The target is the ribonuclease VapC from Actinomycetes.

Target sequence: MIATVLDTGPVVAALNANDRRHAECASLPVSLKGRRLLPSPVLTEVCWLLERWPEAEAPFLEQVARGTFELVRLTSADLNRMAELVRRYADFPFGSVDASVIAIAERFRVDRVATIDRRHFSVVRPSHVPALTLLP

Starting binder sequence: SDEDPAIRAMLRLAREMRDASAEDIVRIFQRAKKLLKEIKRNGEDPKEIIRRAFELLLEEGDDDDDDKDAVADVFLIFKLMLRRMS

Folding the sequences together gives this model.
């Protein structure tokens, strides 16, 4: 399956012209092939971070509603896996939102992750592939 | 309590979010943020209200694994919203 799992950073950066990573991420929604999987915890984080910028938040919400960003809700199995990841990487720390990105990538067998935090995601050893392909 | 207005409001929003399509989720999310802010402003404990509302939501469902999955997802969304308020 052609898909990319989205972390919070690139989504916020793409939507907010004042973000210092905007230039890197602005073309990302157009350049991603296939499905753009948005974990529900990432939706929550993006909405919270953009609440003061309606000009960015409104287009994001429209894209979720249309399915351009495909909302992926968690299962109990995902939550169990996330707990394992949080315990395993407690020294980072690796938070629950980051863990949801990994759990969704594993469940959908997707090797591509859009993230700005390459240090966190390059260290994590997913269960389904030897390493994730990090974008941009 | 079961009859506490804040718990009833939270339960209603949790039900709506559980059942929401992607098209509706955003509107419900904004209403949930507003409710959590009101609870905190009123001096109530939003963590306890969330806990009680989700106990009630689980009691409404049967033992279906899909219902449990949907409730677990919504519970995490509300916990993350609460964390952001601090």
């Amino acid at each position: 399956m052609i898909a990319t799992v989205l972390d919070t950073g690139p989504v916020v950066a793409a939507l907010n012209a004042n973000d210092r990573r905007h230039a890197e991420c602005a073309s990302l929604p157009v350049s991603l092939k296939g499905r753009r999987l948005l974990p529900s915890p990432v939706l929550t984080e993006v909405c919270w971070l953009l609440e003061r910028w309606p000009e960015a938040e409104a287009p994001f919400l429209e894209q979720v509603a249309r399915g351009t960003f495909e909302l992926v809700r968690l299962t109990s199995a995902d939550l169990n896996r996330m707990a394992e990841l949080v315990r395993r990487y407690a020294d980072f720390p690796f938070g629950s939102v980051d863990a949801s990105v990994i759990a969704i990538a594993e469940r959908f067998r997707v090797d591509r992750v859009a993230t700005i935090d390459r240090r966190h995601f390059s260290v994590v050893r997913p269960s389904h592939v030897p390493a994730l392909t990090l974008l941009p | 309590s079961d009859e506490d207005p804040a718990i009833r409001a939270m339960l209603r929003l949790a039900r709506e979010m559980r059942d929401a399509s992607a098209e509706d989720i955003v509107r419900i999310f904004q209403r949930a943020k507003k409710l959590l802010k009101e609870i905190k402003r009123n001096g109530e404990d939003p963590k306890e209200i969330i806990r009680r509302a989700f106990e009630l939501l689980l009691e409404e469902g049967d033992d279906d694994d899909d219902d449990k999955d949907a409730v677990a997802d919504v519970f995490l969304i509300f916990k993350l919203m609460l964390r952001r308020m601090s």

Every structure and binding outcome described here comes from prediction, and none has been measured.

The first step makes L80→F in helix 4 of the binder, where the leucine packs against target P41 and V97. Relative to the starting design, the mutation is predicted to be detrimental to binding. The variant yields no reliable model of the complex, possibly because the space that fits a leucine cannot take a rigid aromatic ring. The starting design remains the template, the design on which each new mutation is made.

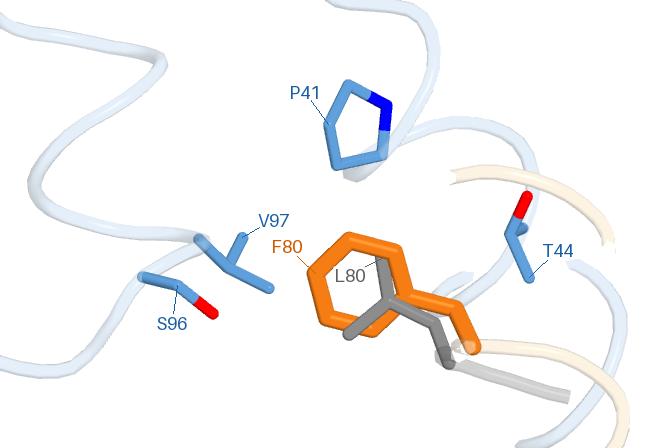
L80→F beside target P41, T44, S96 and V97, with the old side chain in gray, the new one in orange and target residues in blue. These views use one predicted model apiece and draw its polar contacts as dashes; a bond that most other predictions lack is treated as absent in the text.

A22→D alters a helix 2 alanine that only grazes target V64 and A65. Carrying it, the binder is expected to attach less firmly, and the template is unchanged. The prediction does not settle on a bound arrangement. A carboxylate beside these nonpolar residues may lose water without gaining a partner.

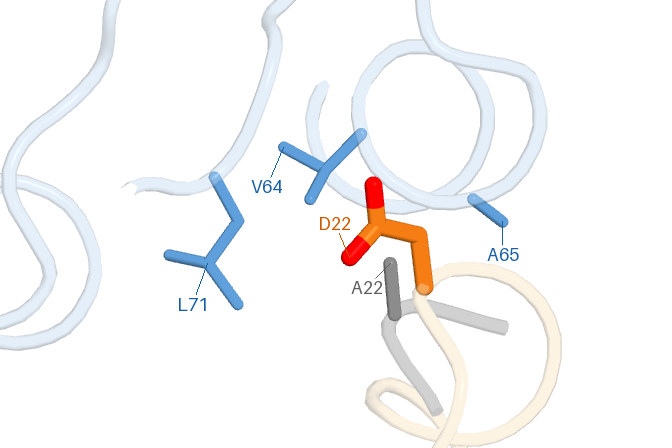
A22→D with target V64, A65 and L71.

The neighboring mutation E23→Y replaces a glutamate in marginal contact with target A65. For this variant, predicted binding deteriorates, so E23 stays. No dependable complex emerges, and so faint an original contact does little to explain the loss.

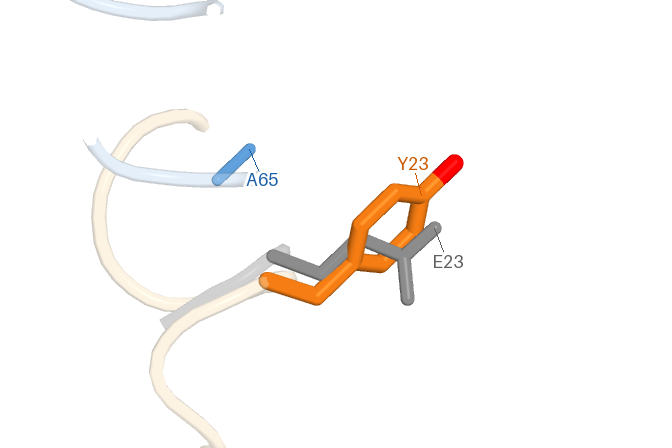
E23→Y with target A65.

K68→R exchanges a helix 4 lysine that just reaches target S76. Where it is made, computed affinity is essentially preserved, and the template keeps its lysine. Arginine brushes S76 just as lightly, which suggests that either positive side chain serves at this peripheral site.

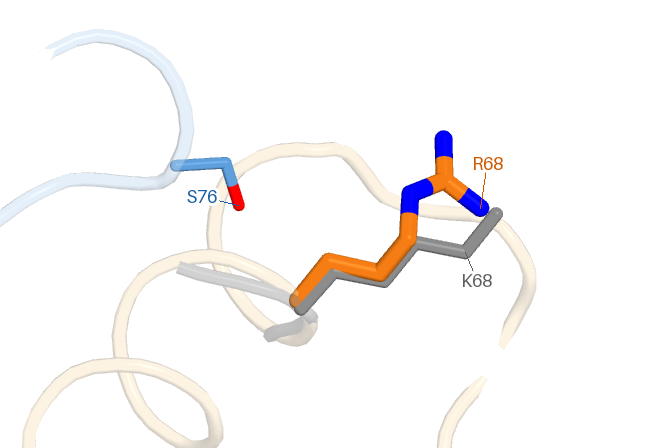
K68→R with target S76.

D73→I removes a well-connected helix 4 aspartate. It packs against target R73 and L74, forms a salt bridge with that arginine, and hydrogen-bonds to target S40 and the backbone of L74. Following the mutation, modelled binding is reduced, and it is dropped. The variant cannot be placed on the target with confidence. Isoleucine offers neither charge nor side-chain hydrogen bonds, so it would probably leave these polar groups unsatisfied.

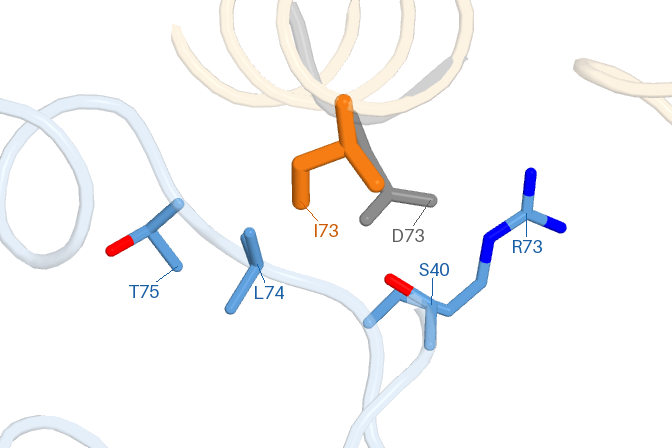
D73→I with target S40, R73, L74 and T75, the variant laid onto the earlier design's pose.

R84→L changes a helix 4 arginine that lies against target E45 and W48 and forms a salt bridge with E45. Relative to the template, it is predicted to be beneficial for binding, and the variant becomes the new template. Leucine gives up the salt bridge but still packs on both residues, and its backbone now hydrogen-bonds to W48. Binder L76 also gains contact with target L74. A compact nonpolar group beside the tryptophan, together with these adjustments, appears to be worth more than the ion pair.

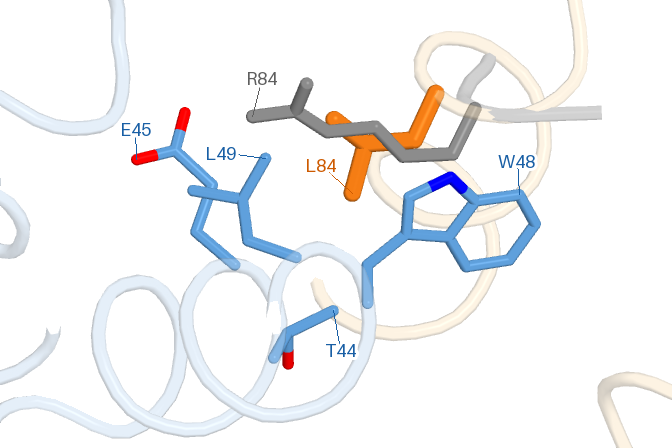
R84→L with target T44, E45, W48 and L49.

D69→S shortens a helix 4 aspartate that rests on target T75 and hydrogen-bonds to the backbone and side chain of target S76. Carrying it, the binder is expected to attach far less firmly, and it is not kept. Serine still touches T75, but the hydrogen bonds disappear, as does a contact between binder L76 and target L79. The small, neutral hydroxyl seems unable to stand in for the carboxylate that holds this loop.

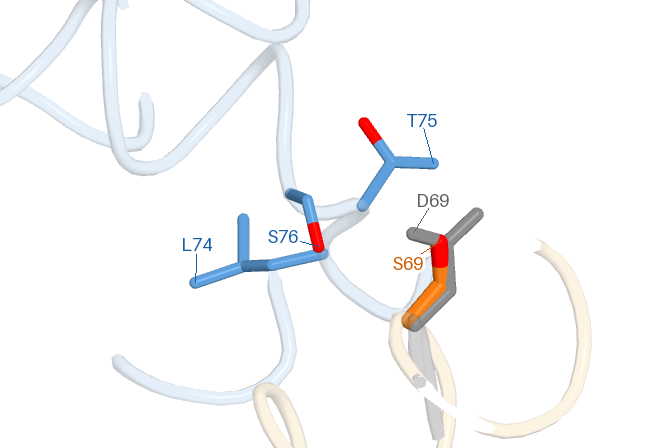
D69→S with target L74, T75 and S76.

K33→Q concerns a helix 2 lysine that packs on target W48 and forms a salt bridge with target E51. For this variant, binding probably deteriorates, and the template retains K33. Glutamine maintains the W48 contact but offers E51 only a neutral hydrogen bond, suggesting that the positive charge itself contributes.

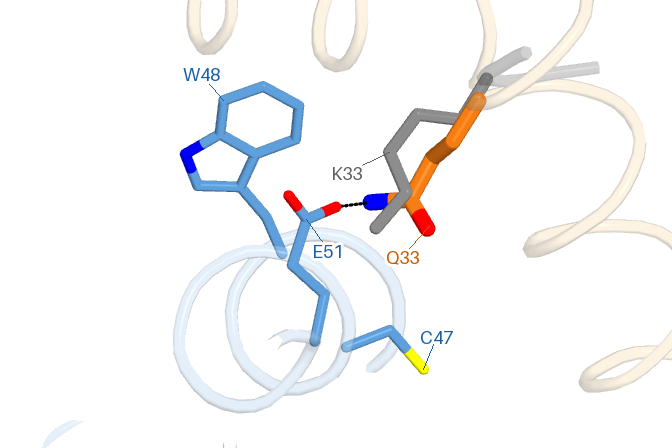
K33→Q with target C47, W48 and E51.

D69→E lengthens the aspartate bonded to target S76 by one methylene while keeping its charge. Where it is made, predicted affinity falls sharply, so the template stands. Glutamate packs against target T75 and S76 without hydrogen-bonding, and binder L76 again loses target L79. Charge alone is apparently insufficient, since the longer side chain probably carries the carboxylate out of position.

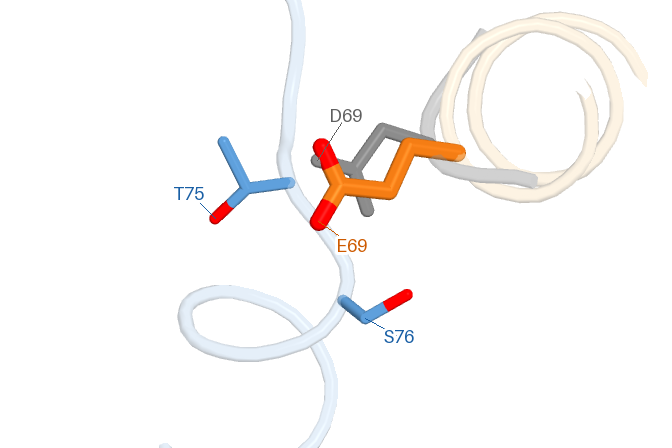
D69→E with target T75 and S76.

D69→Q places a longer, neutral amide at the same site against target T75 and S76. Following it, computed binding is greatly reduced, and the mutation is discarded. No trustworthy bound structure is obtained. Glutamine shares the extra length of glutamate and also lacks the charge, and either feature could contribute.

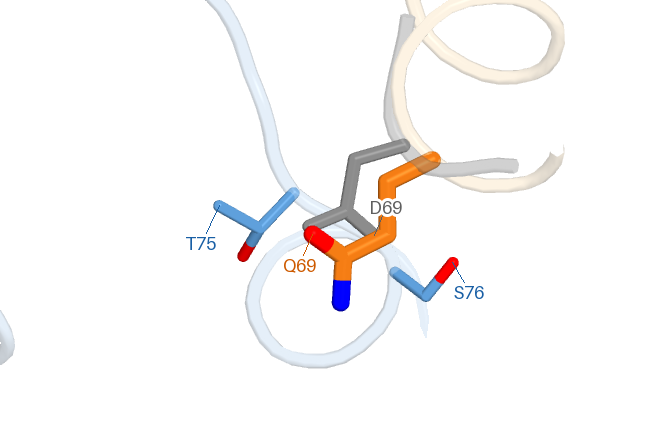
D69→Q with target T75 and S76.

E23→F revisits the helix 2 glutamate, which in the current template packs on target A65. The mutation is likely to be strongly detrimental to binding, and E23 is retained. As with tyrosine, the binder finds no well-defined position on the target. Aromatic bulk or loss of the negative charge could be responsible, but the contacts do not distinguish the two.

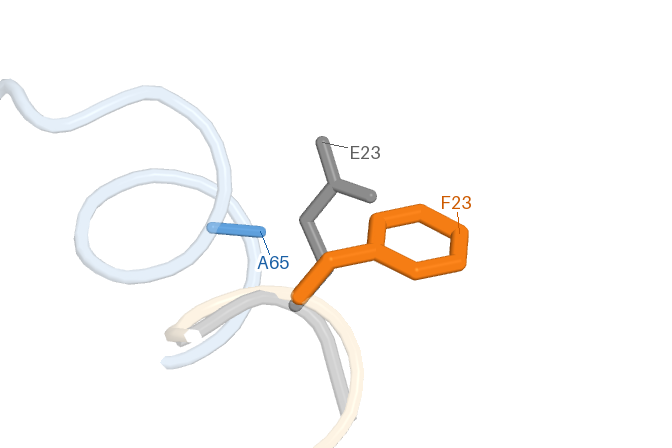
E23→F with target A65.

D69→N keeps the size and shape of the aspartate that engages target T75 and S76, but removes its charge. Carrying it, the binder is predicted to attach less firmly, and the template is unaltered. The loss is milder than with serine, glutamate or glutamine. Asparagine retains the T75 packing and the hydrogen bonds to the S76 backbone and side chain. Together these variants suggest that aspartate's geometry permits the bonds and its charge strengthens them.

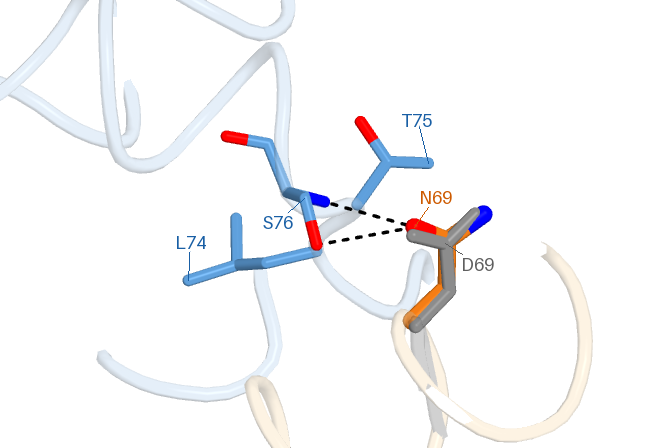
D69→N with target L74, T75 and S76.

I25→Y enlarges a helix 2 isoleucine that packs against target L43 and L71. For this variant, predicted binding improves greatly, and the mutation joins R84→L in the template. Tyrosine keeps L71 and reaches target R73, though it leaves L43. Elsewhere, binder Q30 now packs on target L61, binder I77 on target P41, and binder L84 on target T44. The ring probably covers more of the surface between the leucine and arginine, and the additional contacts suggest that helices 2 and 4 both seat more closely.

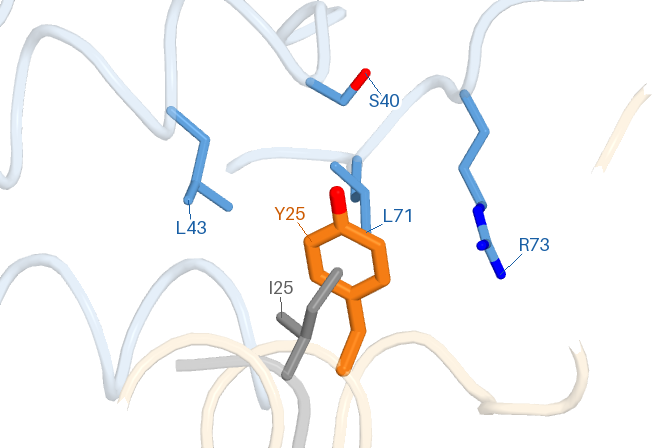
I25→Y with target S40, L43, L71 and R73.

I77→T changes a helix 4 isoleucine lying against target S40 and P41. Where it is made, modelled affinity climbs, and the mutation is carried into the template. Threonine gives up those contacts and only skims target T44, while binder Y25 regains target L43. The threonine's own contacts do not account for the gain. A smaller, more polar side chain may relieve crowding near S40 and let the tyrosine settle.

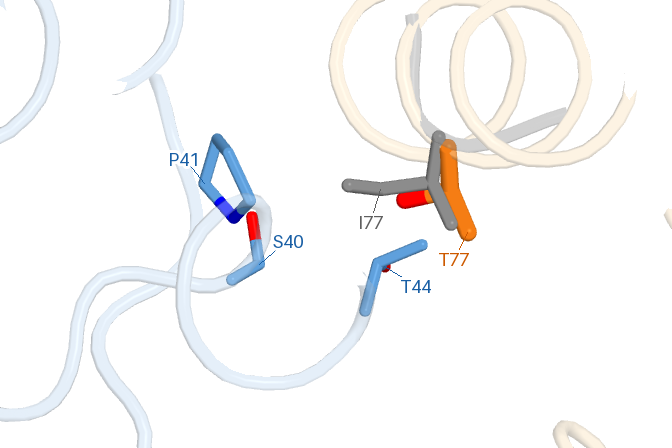
I77→T with target S40, P41 and T44.

K37→R substitutes a helix 2 lysine that forms a salt bridge with target E51. Following it, predicted binding is about the same, and the template keeps K37. Arginine makes the same salt bridge, so either cation appears adequate.

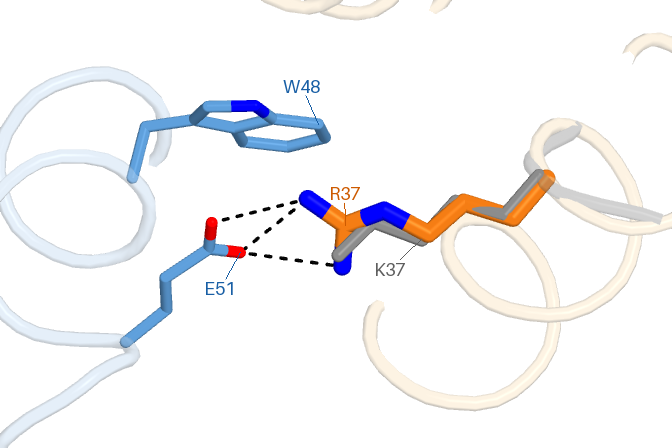
K37→R with target W48 and E51.

F29→L trims a helix 2 phenylalanine that packs on target L43, T44 and C47. Relative to the template, it is likely to be neutral for binding, and it is not adopted. Of these contacts, leucine keeps only L43, while binder K33 gains a hydrogen bond to the backbone of target C47. That bond may offset the lost packing.

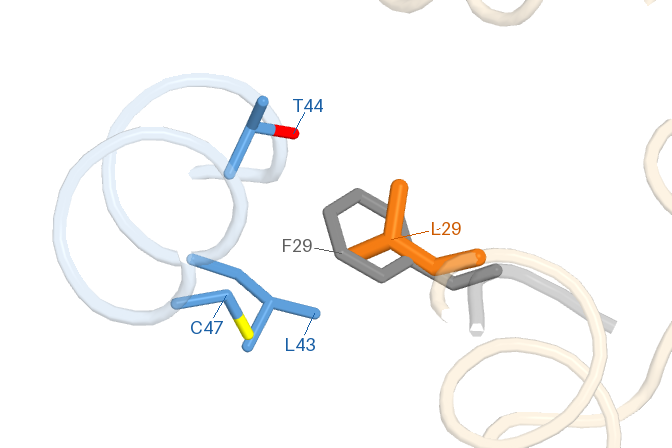
F29→L with target L43, T44 and C47.

The best design overall carries I25→Y/I77→T/R84→L. It is predicted to bind far better than the starting design, and its interface is modelled with confidence.

Final binder sequence: SDEDPAIRAMLRLAREMRDASAEDYVRIFQRAKKLLKEIKRNGEDPKEIIRRAFELLLEEGDDDDDDKDAVADVFLTFKLMLRLMS

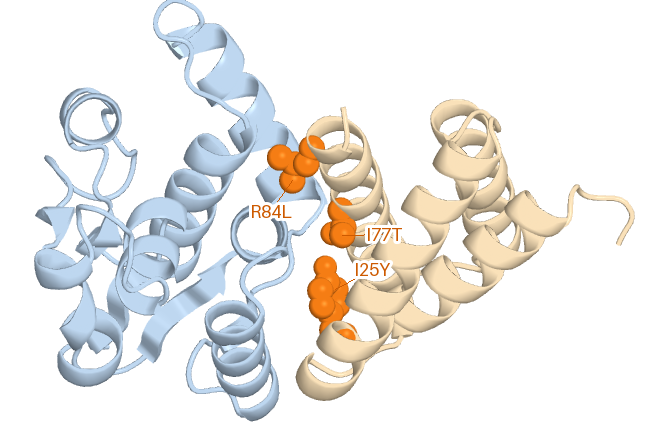
The whole final complex, with the target in pale blue, the binder in pale orange and the side chains that differ from the start as orange spheres.

The predictions favor a binder that combines well-fitted nonpolar packing with precisely placed charges. On binder helix 2, they favor tyrosine at position 25 against target L43, L71 and R73, and accept phenylalanine or leucine at 29. Target E51 is best met by positive side chains, with lysine at binder position 33 and either lysine or arginine at 37. On binder helix 4, aspartate is preferred at 69 for the target's T75–S76 loop, and at 73 for target S40, R73 and L74. The same helix does best with threonine at 77, leucine at 80 against target P41, T44 and V97, and leucine at 84 beside target W48.

Other modelled contacts remain untested by mutation. The backbones of binder M17 and A20 hydrogen-bond to target R73, and binder R83 hydrogen-bonds to target S96. Binder V26 and Q30 cover target L61, binder L76 lies on target L74 and L79, and binder M81 and M85 pack on target W48.

In the binder, the predictions argue against aspartate at 22, aromatic rings at 23 or 80, a neutral amide at 33 and a nonpolar replacement at 73. They also disfavor every tested change to the length or charge of D69.